Student: Which surface does this 66-residue minibinder cover on its target, a Streptomyces protein containing a thiol:disulfide interchange protein DsbD N-terminal domain?
The target sequence is: MNVSTQARRSRTVRVAAALLTLAALSACGGPPAADPAGAAAPTTRFSENGVTVTLSVSEWKASEGTLTAVFTPEKKGFHLYSTELPATGIEGVGRPTAVAVSGALKAKGALKAAADVRSISVPGVDAQVPVYPDGPVTTTLPVRADGNGEATVLVGYASCSTRDGCTIPVSDRPVRLRVSGDGPTFEAP
The starting binder is: QEIVGFAAFFKKTKELEPFPADLENVPMFAGKNMLLFYIDENGELHELTMEEFLEKAEEYKEKLKQ

The predicted pose of the binder on its target:
């Protein structure tokens, strides 16, 4: 059988190989559990303005847990700003990497990042600017339930490259979740 | 006036840099060394504060989706 006939099928074989990979992962993962009984941590993901954000809640016990946010700049060489950065940046430069909760969740401690802060100089800015090393930043926020019902995670960030410029900041981006006796679950958009 | 784009002027180098049309990356380094502008349909520049830029950029991106 000639390549021309296979060209009509258009190397669908190669697409089928990609499909097989996707199908295998989906099939091995089983159906999305509507309510995993405390086995899997609830998670959600979004991308906006050059950063992919993955939220999850883990170690839920006695109405308390840990809200984790992983901020992943989509382009190489981009850095995120310290959680300690002022809300309006330093002379307008940057926005803090931020995670806050409201509604049926309360913070029970400070937001922490699993990265060392470094200082950079920015032309035209008199103070040094605290940033994380290029690439992904993981933050954790200890949380507790404040009754059952709706809660909102508010996410903020901006990213910059010294070579390629900056992304437009995201401020107070809401992510909805619901708290029940079994813990929080993220609501579909 | 209709916004057709944005630009930054860098006072130190005296360079005007138009933004990408999709606003994927923008200059944000320069604090007081930088002025921000929108560009109207006649090609004229209108200065913006950072906060005004963020508002108009969001509106502009929504219009691009239409």

Tutor: The site of interest is mostly loops, with a few strand residues, though the starting binder has no reliable pose there. All structures here are computed, and each mutation's effect is inferred from a predicted interface, not measured. Every candidate mutates the binder and is compared with the baseline, the best design so far.

Student: What does V26→F do in the binder's loop?

Tutor: Predicted affinity is lower, so valine stays. Neither version docks reliably, which leaves no contacts to explain the difference.

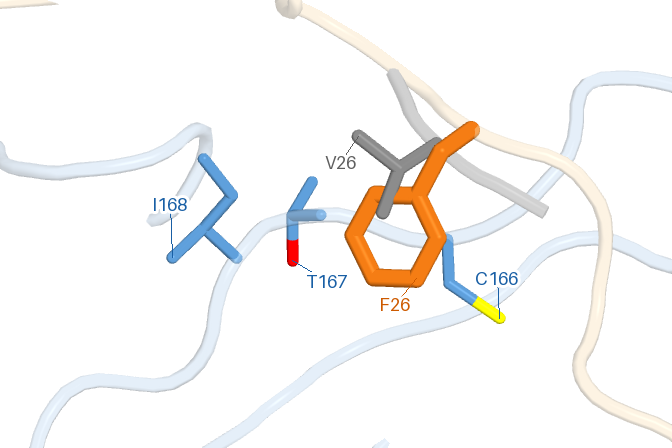
V26→F is shown near C166, T167 and I168, with the old side chain gray, the new one orange and target residues blue. Each close-up shows one of several predicted models, with close polar atoms joined by dashes; only those that persist from model to model count as bonds in the text.

Student: And F29→I, further along that loop?

Tutor: Predicted binding is about the same. Trading an aromatic ring for a branched hydrocarbon leaves the placement uncertain, and F29 remains.

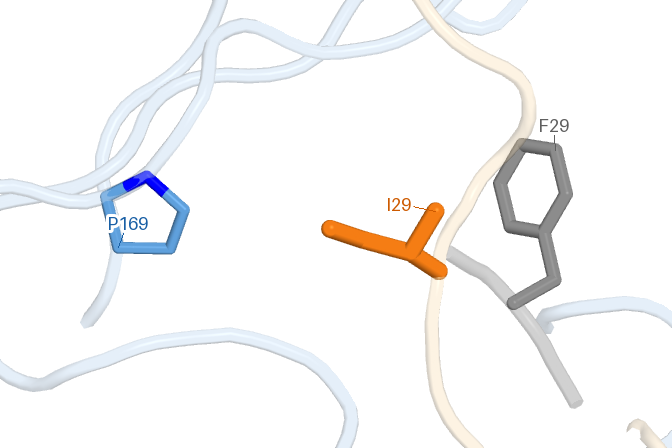
F29→I is shown near target P169, with the old binder laid onto the new pose.

Student: What about A30→L next door?

Tutor: It makes little difference to predicted affinity. The binder still has no settled position despite the larger hydrophobic side chain, so alanine stays.

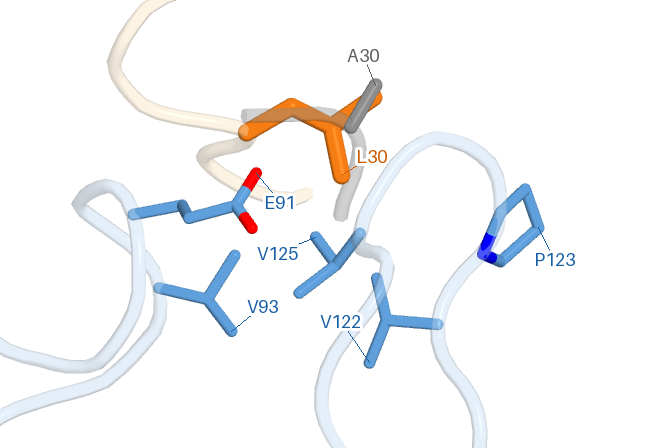
A30→L is shown with target E91, V93, V122, P123 and V125.

Student: How does E24→V fare?

Tutor: It is predicted to diminish binding and is dropped. It removes a negative charge from the loop, but without a trustworthy pose for either version, the cause is unclear.

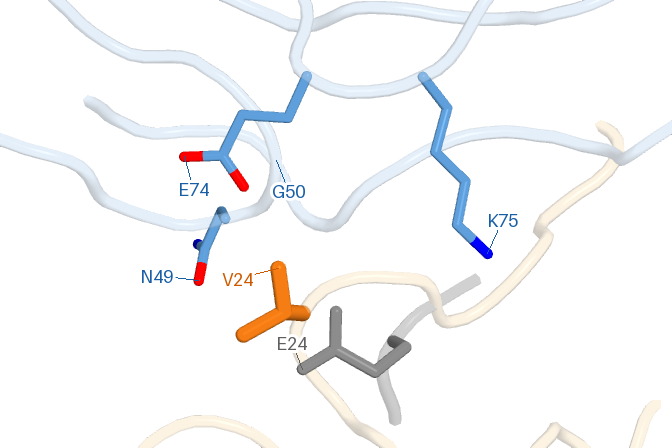
E24→V is shown with target N49, G50, E74 and K75.

Student: What happens with N25→I?

Tutor: Predicted affinity is far higher, and this becomes the baseline. The binder now has a well-defined pose, with I25 resting against target K75, F78 and G165. Unlike asparagine's polar amide, isoleucine suits an aromatic ring and the hydrocarbon stretch of a lysine, so it plausibly anchors the loop.

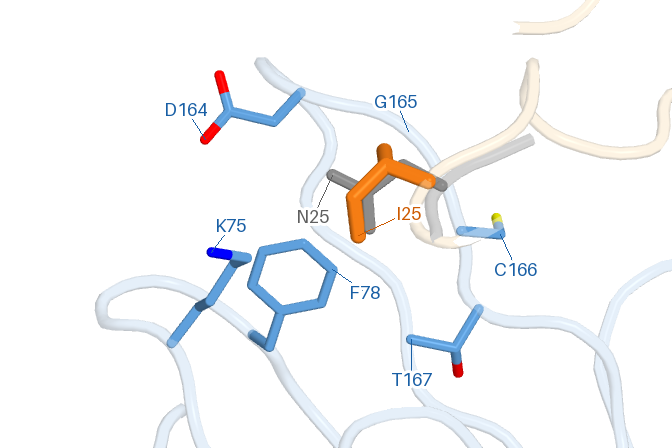
N25→I is shown with target K75, F78 and D164 through T167.

Student: With I25 in place, what does F29→Y do?

Tutor: Predicted affinity is essentially unchanged, so F29 stays. Phenylalanine lies against target P169, whereas tyrosine meets target G165 and hydrogen bonds to its backbone. Binder K32 gains contact with target E91, but binder M28 loses target V122, C160 and C166. The gains and losses may cancel.

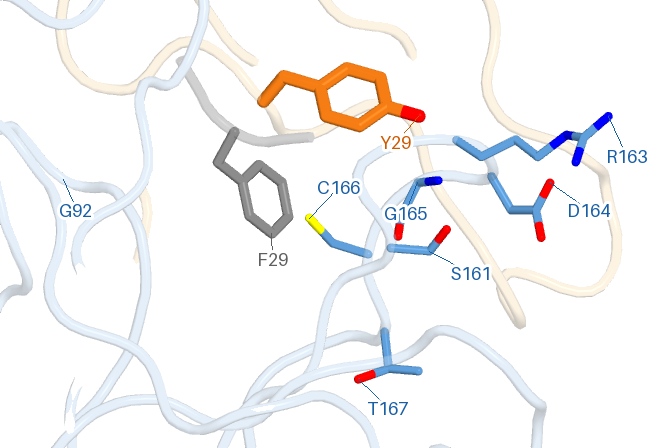
F29→Y is shown with target G92, S161 and R163 through T167.

Student: What about M50→Q, in the binder's helix?

Tutor: This is predicted to boost binding and is carried forward. Methionine only grazes target R95, while glutamine sits against target G92 and hydrogen bonds to its backbone. Glycine leaves its backbone accessible, and that closer engagement seems to outweigh binder F29 losing contact with target P169.

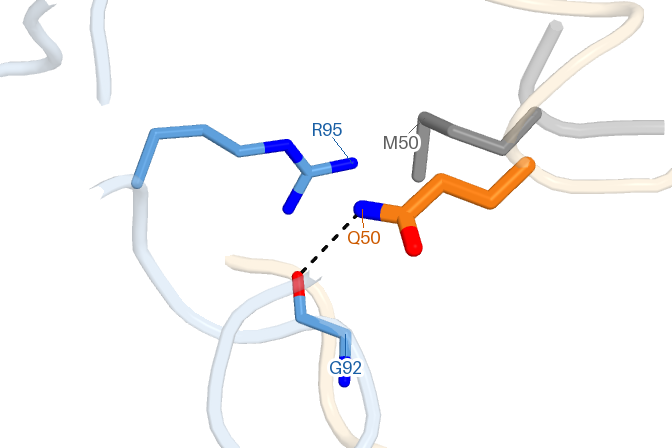
M50→Q is shown with target G92 and R95.

Student: How does A30→P turn out?

Tutor: Predicted affinity is lower, and A30 remains. Alanine brushes target P123, G124 and V125, and proline touches target E91, V93, P123 and V125 just as lightly. Those contacts explain little. Proline restricts the backbone and removes its amide hydrogen, which may not suit this loop.

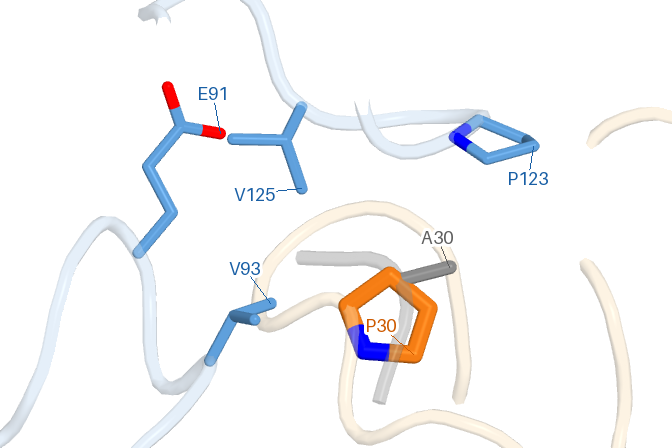
A30→P is shown with target E91, V93, P123 and V125.

Student: And reversing a helix charge with K61→E?

Tutor: That is predicted to diminish binding sharply, so lysine stays. K61 hydrogen bonds to target N49, and with glutamate the binder has no dependable pose. Target E48 is next to N49, so repulsion between acids is a plausible contributor.

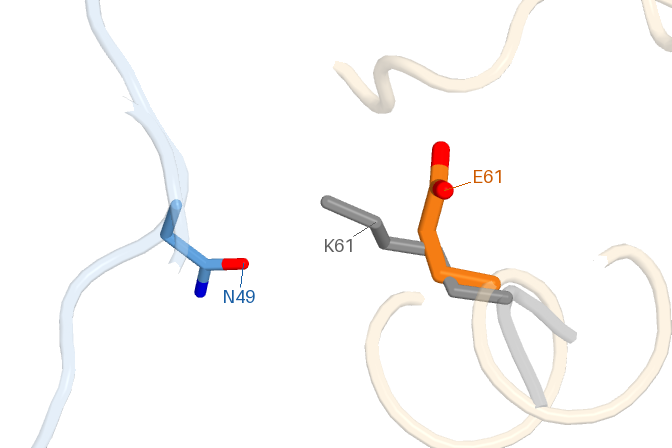
K61→E is shown near target N49, with the variant laid onto the earlier design's pose.

Student: What does E58→Q do, about a helical turn away?

Tutor: Predicted affinity is higher, making this the baseline. Glutamate has no consistent partner, but glutamine hydrogen bonds to target E48 and N49. The amide is similar in size, carries no charge and can donate hydrogen bonds, which probably suits an acidic neighbor. Binder K61 also gains contact with target I168, although binder E62 now lies near the like-charged target E48.

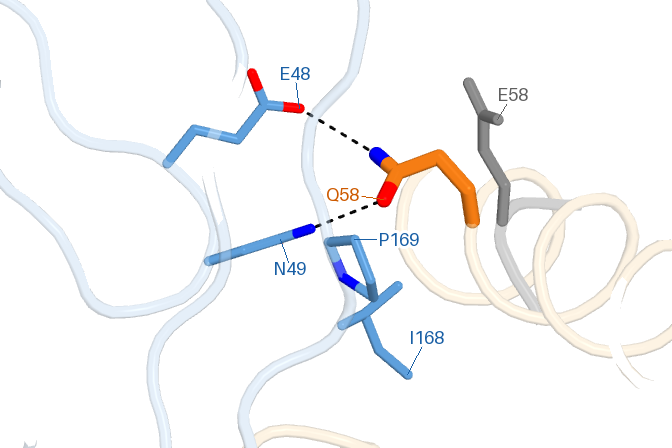
E58→Q is shown with target E48, N49, I168 and P169.

Student: What does V26→F do on this baseline?

Tutor: Here predicted affinity is much lower, and valine is retained. V26 forms a backbone-to-backbone hydrogen bond with target C166 and nestles against target I168. Phenylalanine keeps both and adds packing with target C166 and T167, but the pose shifts. Binder I25 gains target D164 and binder K61 bonds to target N49, while binder F53 loses target I168. The ring seems to fit only by displacing the binder.

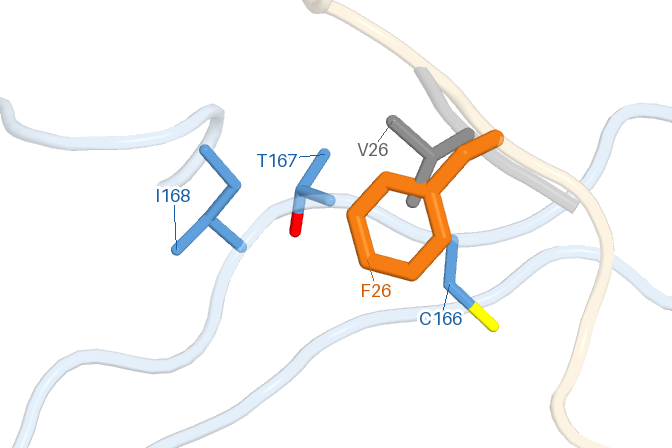
V26→F is shown with target C166, T167 and I168.

Student: What about the same ring in the helix, L54→F?

Tutor: The mutation is predicted to boost binding, and it joins the baseline. Leucine contacts target P169, while phenylalanine spans both P169 and R95. A flat aromatic face suits a proline ring and an arginine side chain, which likely explains the gain. Binder Q50 also hydrogen bonds to target R95, and binder A57 settles against target I168.

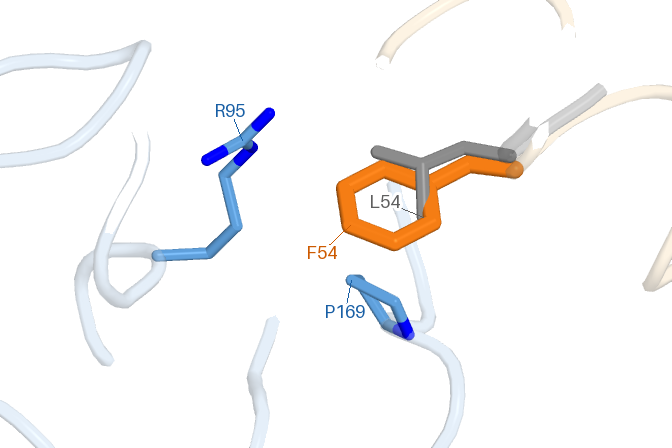
L54→F is shown with target R95 and P169.

Student: How does the loop mutation L23→V do?

Tutor: Predicted affinity is lower, so leucine stays. Both side chains only skim target I168. However, binder V26 and F53 both lose their packing on that residue, even as binder K61 gains a hydrogen bond to target N49. L23 may help by holding other binder residues in position.

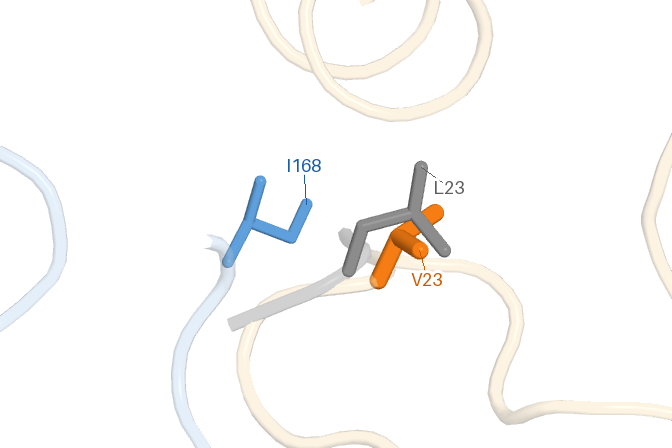
L23→V is shown with target I168.

Student: What happens with Q50→F?

Tutor: Predicted affinity is higher, and F50 is carried forward. Phenylalanine gives up glutamine's hydrogen bonds to target G92 and R95 but still lies against G92. Elsewhere, binder F29 meets target C166, and binder K32 contacts target G124 with a backbone-to-backbone hydrogen bond, while binder M28 loses target V122 and C160. Since both glutamine and phenylalanine outperform methionine, covering G92 may matter more than hydrogen bonding to it.

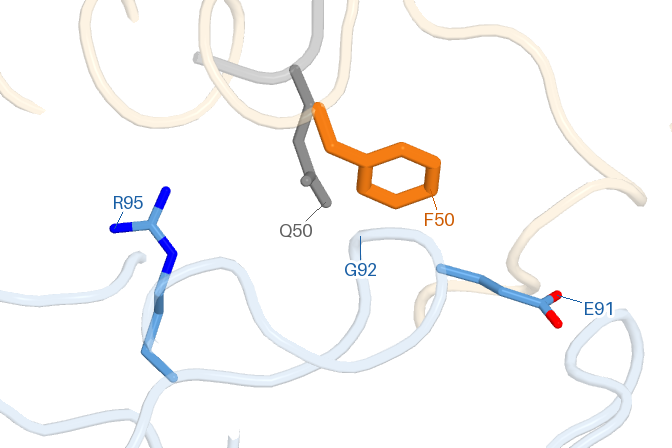
Q50→F is shown with target E91, G92 and R95.

Student: And L23→Y?

Tutor: It is predicted to diminish binding greatly and is discarded. Leucine has only a glancing contact with target I168, yet with tyrosine the pose becomes unreliable. As the smaller valine also scores below leucine, this position probably needs a particular shape to support the loop.

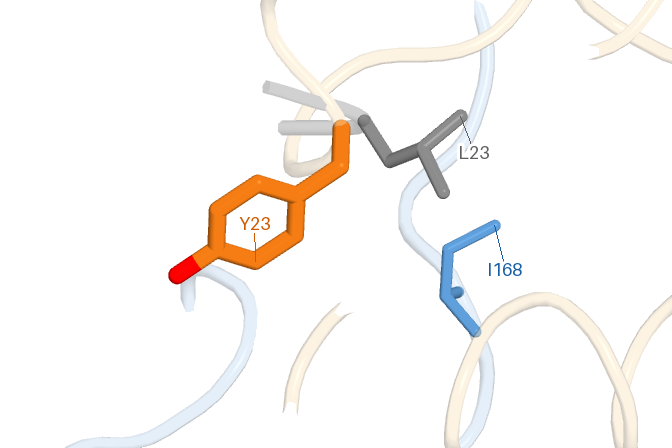
L23→Y is shown near target I168, with the variant laid onto the earlier design's pose.

Student: What does V26→A do?

Tutor: Predicted affinity is far lower, so V26 remains. Valine fits against target C166 and I168 while its backbone bonds to C166, and with alanine no clear pose survives. Alanine could make the same backbone bond, so the side chain appears to matter. Alanine seems too small for this space, and phenylalanine too large.

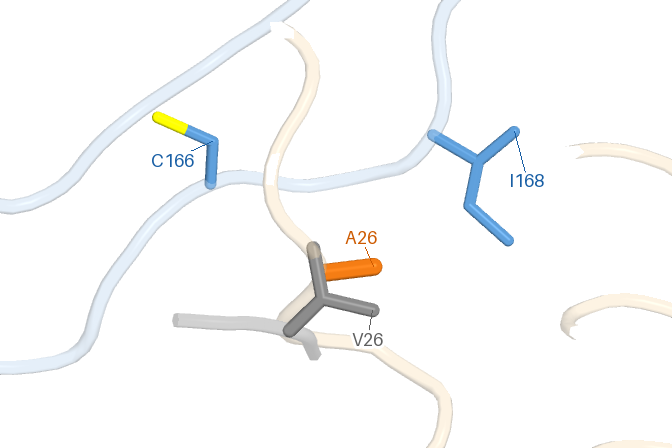
V26→A is shown with target C166 and I168.

Student: How about lengthening a loop side chain with N33→Q?

Tutor: A steep drop in binding is predicted, and asparagine stays. Both residues touch target G124, and glutamine adds a hydrogen bond to the backbone of target P123. Binder M28 regains target V122 and C160, and binder G31 forms a backbone bond with target E91. But binder I25 loses target K75, binder F29 loses target C166, and binder K32 loses its backbone bond to target G124. The extra methylene may pull the loop into a poorer arrangement.

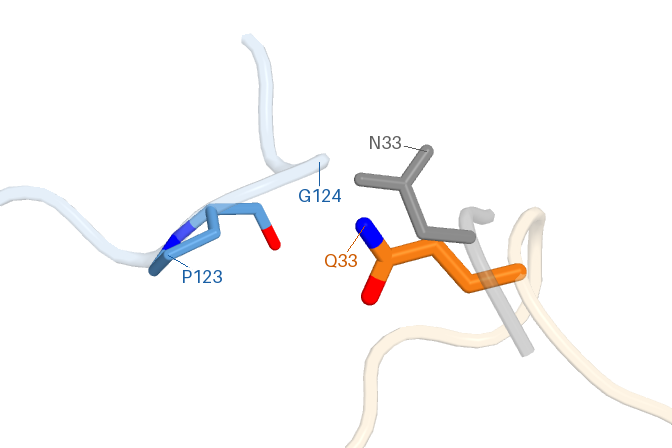
N33→Q is shown with target P123 and G124.

Student: What about F54→Q?

Tutor: Predicted affinity is much lower, so phenylalanine is kept. Glutamine hydrogen bonds to target S171 but abandons the packing on target R95 and P169. Binder F50 picks up R95, yet binder M28 loses target T162 and binder K32 loses target G124. With leucine also behind phenylalanine, this spot appears to favor a broad nonpolar face.

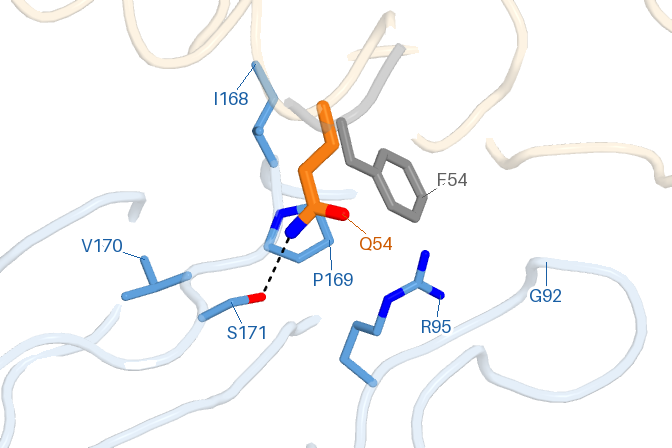
F54→Q is shown with target G92, R95 and I168 through S171.

Student: Which design is best overall?

Tutor: It is the one carrying N25→I, M50→F by way of glutamine, L54→F and E58→Q. Its predicted affinity is far higher than the starting binder's, and its modelled interface is confident.
Its sequence is: QEIVGFAAFFKKTKELEPFPADLEIVPMFAGKNMLLFYIDENGELHELTFEEFFEKAQEYKEKLKQ

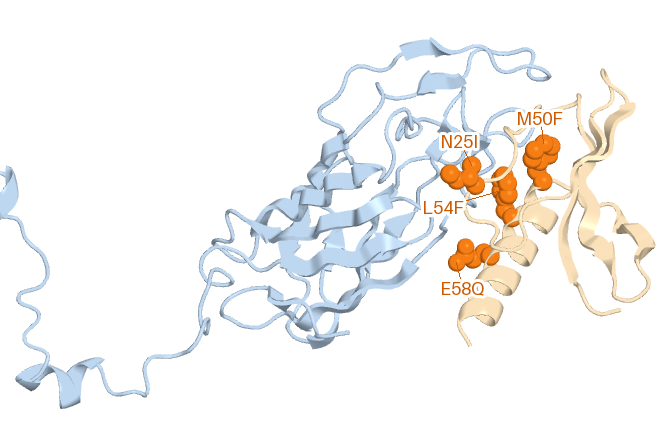
The whole final complex shows the target in pale blue and the binder in pale orange, with side chains that differ from the start as orange spheres.

Student: So what does this target want from a binder?

Tutor: The predictions favor a closely fitted loop alongside a helix with aromatic and polar faces. In the binder's loop, they favor isoleucine at 25 against target K75, F78 and G165, and valine at 26 against target C166 and I168, with a backbone bond to C166. Leucine at 23 and asparagine at 33 do better than the replacements tried, while position 29 accepts tyrosine. Binder M28 and K32 also contribute contacts, the latter a salt bridge to target D126, though neither is mutated here.

In the binder's helix, they favor phenylalanine at 50 over target G92 and at 54 over target R95 and P169. Binder F53 and A57 adjoin target I168, and binder E51 pairs with target R95. Near target E48 and N49, they favor a neutral amide at 58 and lysine at 61.

The predictions argue against acids at 58 and 61, resizing 23 or 26, proline at 30, and glutamine at 33 or 54. An added hydrogen bond is not enough when the surrounding packing comes apart.